Side-chain swaps in a minibinder against an Aha1-like domain

The surface this binder covers runs from two phenylalanine-bearing target loops, across oily and polar side chains on strands, to a nonpolar patch built around a helical tryptophan. It belongs to the Activator of Hsp90 ATPase homologue 1/2-like C-terminal domain-containing protein from the Terrabacteria group.

Target sequence: MVVNVCPAAVSFAPPEKIWSVLTTAERIGEWQDARFISAEPPGAMKAGQVIKLAARGFGREWPVRIDVLDVDPQRRWVDMVVHLPFGVDNHEHVTLTQTKDGGTLVRRN

Starting binder, 87 residues: MTEEDLAQFPTPEDRAFAVAVINQNLQLGKPGGPFAPRKEDLSAEERARLEELRDRARYIIRNADRYSPMKVQGAREFLARVNALLN

Folding the sequences together gives this model.
Amino acid sequence: MVVNVCPAAVSFAPPEKIWSVLTTAERIGEWQDARFISAEPPGAMKAGQVIKLAARGFGREWPVRIDVLDVDPQRRWVDMVVHLPFGVDNHEHVTLTQTKDGGTLVRRN
Amino acid sequence: MTEEDLAQFPTPEDRAFAVAVINQNLQLGKPGGPFAPRKEDLSAEERARLEELRDRARYIIRNADRYSPMKVQGAREFLARVNALLN
Repeated sequence: MVVNVCPAAVSFAPPEKIWSVLTTAERIGEWQDARFISAEPPGAMKAGQVIKLAARGFGREWPVRIDVLDVDPQRRWVDMVVHLPFGVDNHEHVTLTQTKDGGTLVRRN
Repeated sequence: MTEEDLAQFPTPEDRAFAVAVINQNLQLGKPGGPFAPRKEDLSAEERARLEELRDRARYIIRNADRYSPMKVQGAREFLARVNALLN
């Protein structure tokens, strides 16, 4: 049985800084445990962007593709589909909200 | 993916475990990074699910003679990753 867990994370950095990291496709290796390969189109995440990564596992790299479905900079939401090995797709909804001390709560669905 | 990758994970159960490991590494994020979860931020449900995955990895390691060396090593790496979060 496959169990999928998407725990929340809390950062002391303000949401605008976290948003910049999240939505700059070439920086994905700073927060994903994967090597960035390409983004088409390059640059900031937007609906229709395709990002290719090499994820690690079992002593090797595995191809992973992300299709960006929607980006809402005002609400700080990103929707994407993560295409994993063996034909498995995972839909992710990432949200950023500000904590009381000015940091950021990151939720990944 | 190559035909060799598929041959190394020949059953649906092998493939499901491989995908679970790869996906969970992505979901937990880069260790020490700005999106890495902390133990205190886990819900009871999230903790229970991670403990279930930990138990699966422990089973594979305890029964290492029944699994390929690659699958055992993957289980060991995954177990270390999950223990770093849960402990």

Every structure and outcome here is computed, and no affinity is measured. Each variant is made from the best design so far, and its swaps carry forward only when it takes that design's place.

Q: Binder Q27, in helix 2, touches target C6 and hydrogen bonds to target E92. What does Q27F do?

A: Predicted binding is about the same. The ring rests against target E92 and R108, perhaps making up for the lost hydrogen bond.

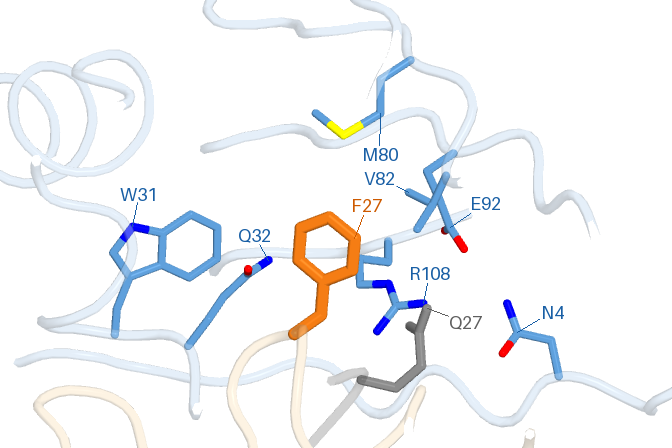
Q27F near target E92 and R108, with the old side chain gray, the new one orange and target residues blue. Each close-up shows one of several predicted models, with close polar atoms joined by dashes; the text follows the consensus of the predictions, so the two can differ.

Q: In the binder's loops, F9 lies against target F58, W62 and F86, and F35 against target I18, L22, W31 and V106. How does F9L/F35E fare?

A: The calculation disfavors it. L9 keeps only target F86, and E35 merely grazes its patch. A charge on an oily surface is a likely cost, though either swap could contribute.

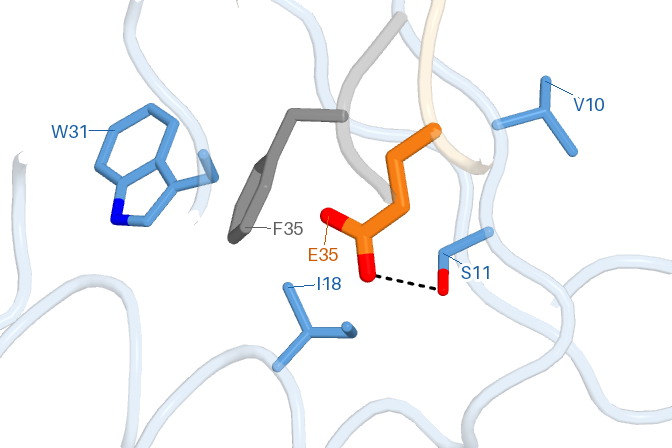
F35E near target I18 and W31, with the old binder laid onto the new pose.

Q: Binder loop residue K30 touches target E30 and W31 and hydrogen bonds to the target backbone at G29 and W31. What about K30T?

A: The score hardly moves. Threonine keeps those links and adds bonds to the target backbone at Q32 and D33, which may only repay the cost of shedding water.

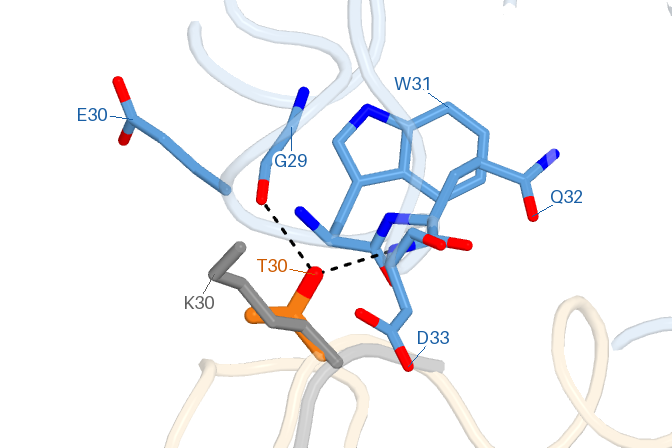
K30T beside target G29 through D33.

Q: Binder loop residue R38 just brushes target V10. How does R38K compare?

A: The calculation has no clear preference. Lysine keeps both the charge and the faint contact, which probably explains the tie.

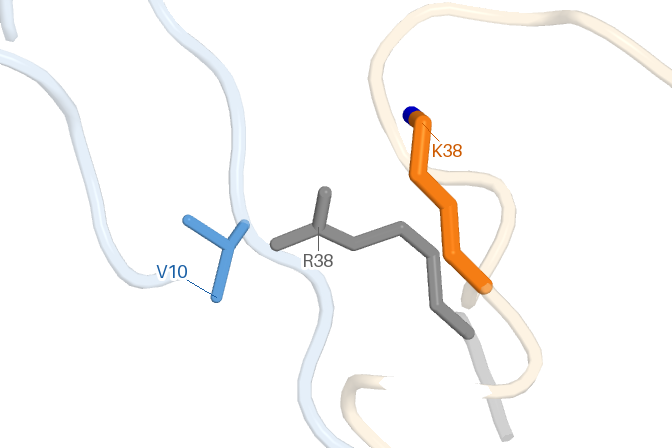
R38K beside target V10.

Q: What if F9V alone replaces the binder ring that meets target F58, W62 and F86?

A: Predicted binding holds steady. Valine still reaches target W62 and F86, so a smaller nonpolar group seems enough. This casts suspicion on F35E in the earlier pair.

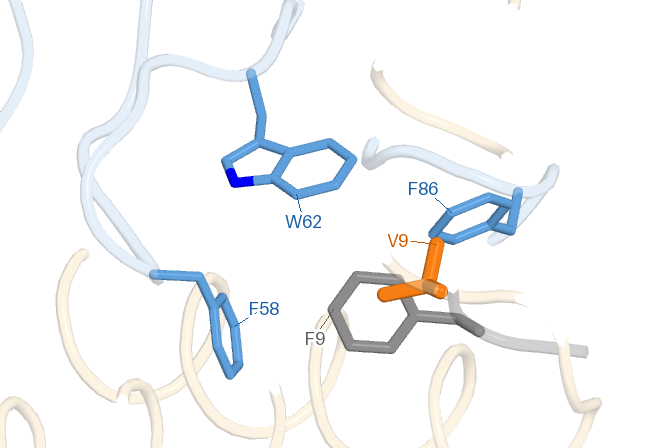
F9V with target F58, W62 and F86.

Q: Binder Q24, in helix 2, leans on target V5 and hydrogen bonds to its backbone. What comes of Q24E?

A: It is superior by the score and becomes the best design so far. E24 has no lasting target contact, while binder N25 gains a bond to the backbone of target R56. That bond also appears in tied variants, so the contacts leave the gain unexplained.

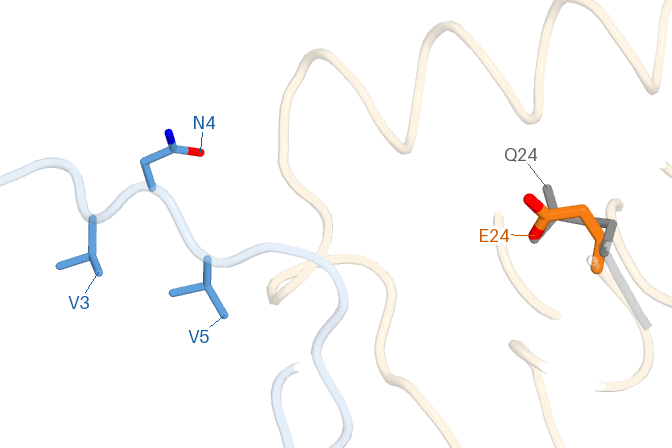
Q24E near target V3, N4 and V5.

Q: Binder loop residue S43 has no regular partner on the target. What does S43L bring?

A: It is level by the score. Leucine only skims target V5 and R107, probably burying too little surface to count.

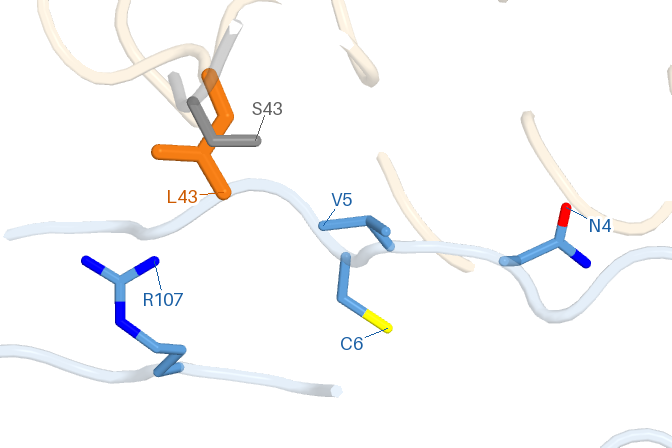
S43L near target V5 and R107.

Q: Binder F35 now meets target I18, V21 and W31, and binder loop residue D41 grazes target A8 and V10. How does F35L/D41S compare?

A: Predicted binding is much the same. L35 retains target I18 and W31, and S41 settles against target A8. Leucine may preserve the oily contact that glutamate cannot supply.

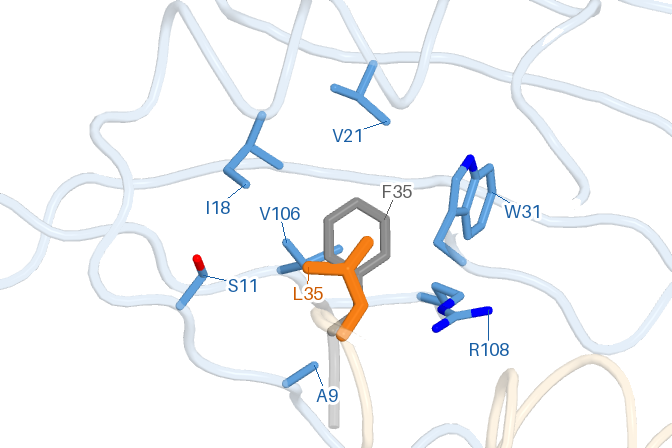
F35L with target I18, V21 and W31.

Q: Binder R38 now rests on target V10, and binder G74, in helix 4, lightly meets target F58. What follows from R38E/G74S?

A: Predicted binding is weaker. E38 leaves target V10, S74 presses against target F58, and binder N25 loses its bond to target R56. Either charge reversal or crowding could be responsible.

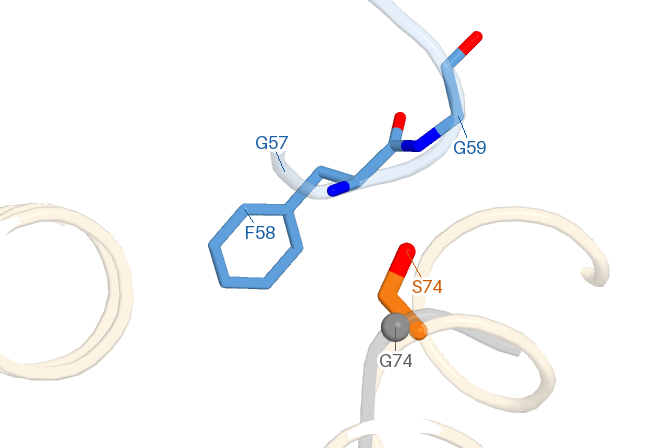
G74S beside target G57, F58 and G59.

Q: Binder Q27 still hydrogen bonds to target E92. What happens with Q27E?

A: The calculation rates the two alike. E27 sits near the like charge of target E92, but touches target C6 and bonds through its backbone to target R108, possibly offsetting the repulsion.

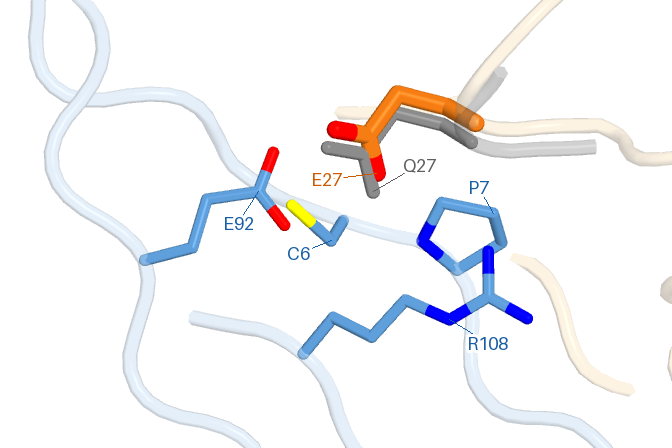
Q27E with target C6, E92 and R108.

Q: How does K30N fare, where the binder's lysine lies along target G29, E30 and W31?

A: It ties by the score. Asparagine gives up the packing but bonds to the target backbone at G29 and Q32. The backbone-to-backbone bond with target W31 survives and may matter more than the side chain.

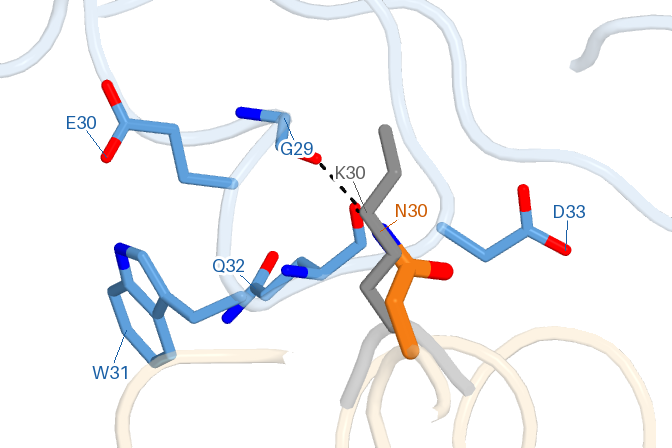
K30N beside target G29 through D33.

Q: Binder G74 is only just in contact with target F58. What does G74R do on its own?

A: Predicted binding is far weaker. Arginine lies against that ring, while binder N23 loses its hydrogen bond to target N90 and binder R81 its salt bridge to target D33. Bulk here plausibly shifts the binder, which would also fit the serine variant.

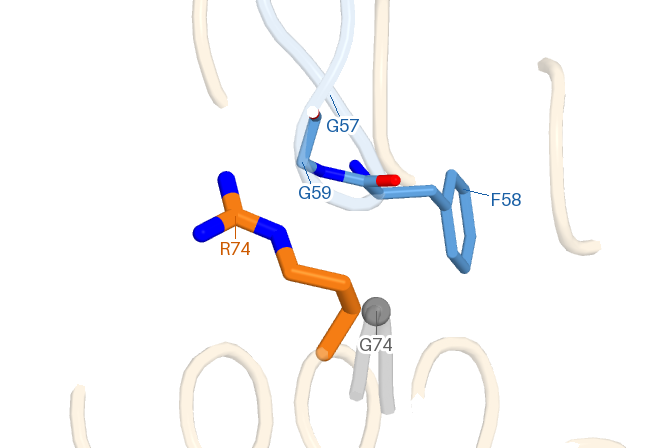
G74R beside target G57, F58 and G59.

Q: Binder L26, in helix 2, sits against target A55 and V64, and binder K30 against target E30 and W31. What about L26V/K30T?

A: This variant is inferior by the score. V26 reaches only target Q32, T30 keeps only target W31, and binder N23 again loses its bond to target N90. Since K30T alone is neutral in the starting design, the shorter side chain at 26 is the likelier cause.

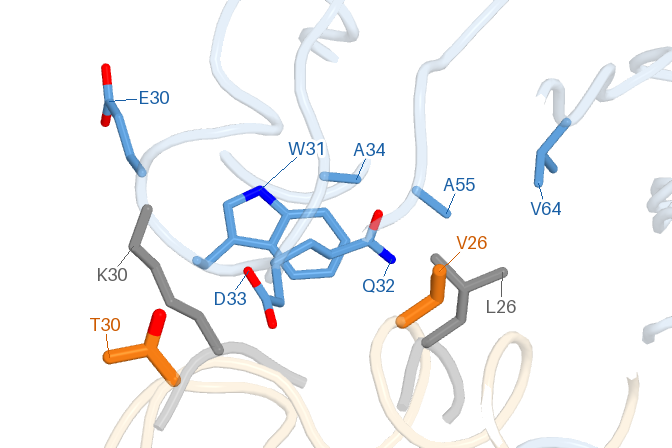
L26V/K30T with target W31, Q32, A55 and V64.

Q: Binder loop residue G29 brushes target W31, Q32 and D33, and binder E77, in helix 4, skims target F58 and G59. How does G29A/E77R do?

A: Predicted binding is essentially unchanged. A29 grazes target W31. R77 forms a salt bridge with target D33 but sits near target R56, so attraction and repulsion may cancel.

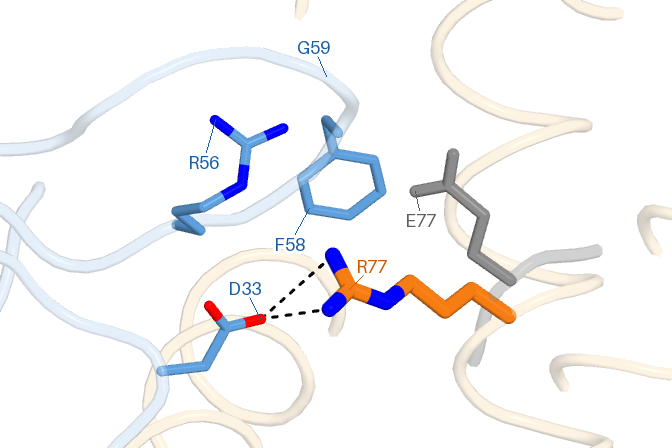
E77R with target D33 and R56.

Q: With binder L26 against target A55 and V64, and binder Q27 bonded to target E92, what does L26H/Q27Y yield?

A: It is disfavored by the calculation. H26 hydrogen bonds to target Q32, Y27 meets target C6 and P7, and the bonds to target E92 and N90 disappear. Neither swap is isolated, but histidine, like valine, abandons target A55 and V64, suggesting that this nonpolar contact matters.

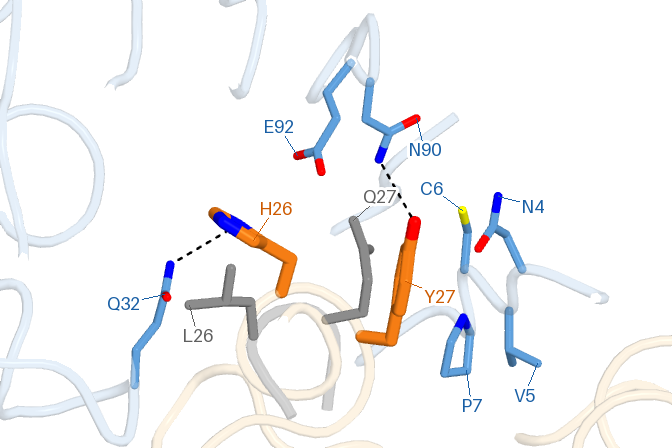
L26H/Q27Y with target C6, P7, Q32, N90 and E92.

Q: Binder loop residue L42 currently has no consistent target contact. What about L42V?

A: The score stays about level, presumably because valine also stays clear of the target.

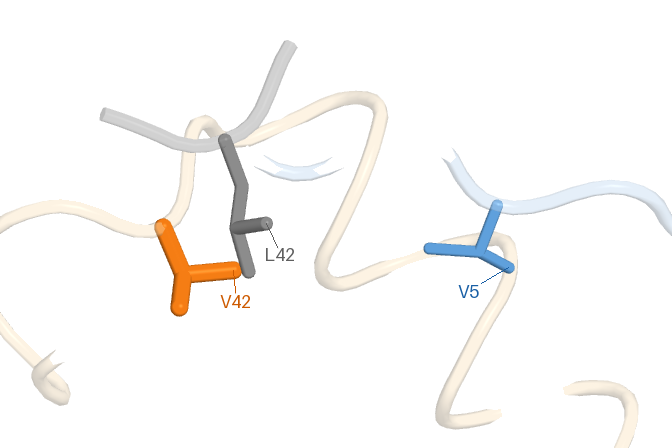
L42V near target V5.

Q: Binder K71, in helix 4, grazes target F58. What comes of K71M?

A: The calculation favors it, making it the best design so far. Methionine also only grazes the ring, but binder I22 gains contact with target F58 and binder M70 with target R60. Removing a charge may let this region settle closer.

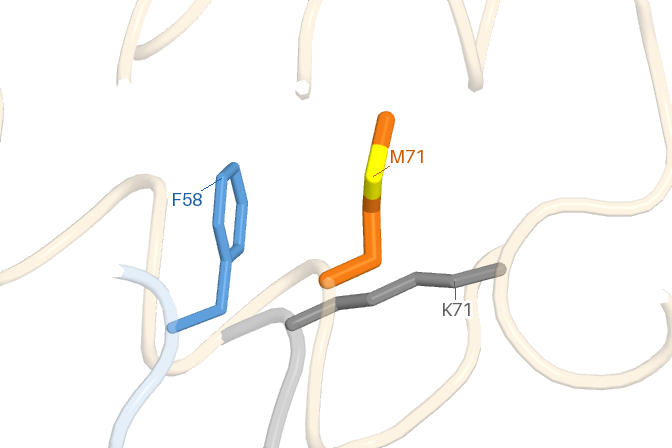
K71M beside target F58.

Q: Binder Q8, in helix 1, now lacks a regular partner, while binder N25, in helix 2, bonds to the backbone of target R56. How does Q8N/N25L fare?

A: Predicted binding is stronger, and both swaps are kept. N8 stays free and L25 only brushes target R56 and G57, while binder D5 gains target F86 and binder K30 gains target Q32. These contacts offer no clear explanation, and neither swap can take sole credit.

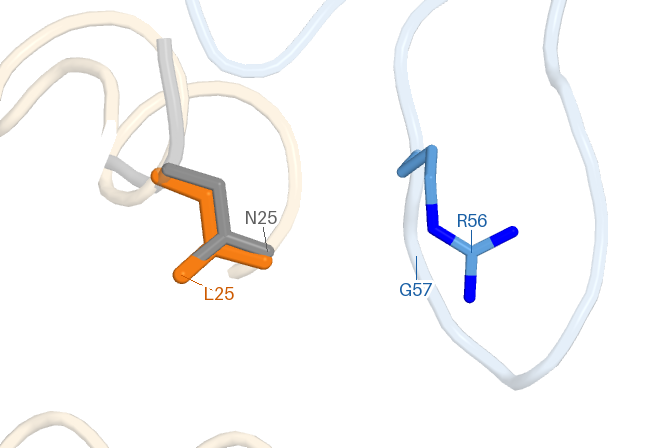
N25L near target R56 and G57.

The best design overall carries Q8N/Q24E/N25L/K71M. It is far superior to the start by the score, and its interface is confidently predicted.

Final sequence: MTEEDLANFPTPEDRAFAVAVINELLQLGKPGGPFAPRKEDLSAEERARLEELRDRARYIIRNADRYSPMMVQGAREFLARVNALLN

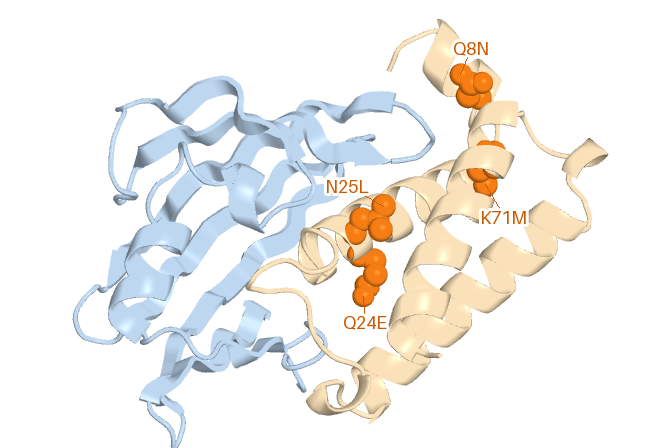
The final complex, with the target pale blue, the binder pale orange and the changed side chains as orange spheres.

The predictions favor a binder whose helix 2 lays nonpolar F17, A18, V19, V21 and I22 across target F58, W62 and L84 through F86, supported by phenylalanine or valine at binder position 9. They favor binder L26 reaching target A55 and V64, binder N23 bonding to target N90, the backbone of binder position 30 pairing with target W31, and phenylalanine or leucine at 35 against target I18 and W31. At the binder's rim they prefer E24, M71 and the pair N8 and L25, while positions 27 and 30 tolerate varied side chains. They argue most strongly against replacing binder G74 with a bulky, charged arginine and, less certainly, against a charge at 35 or a shorter or polar residue at 26.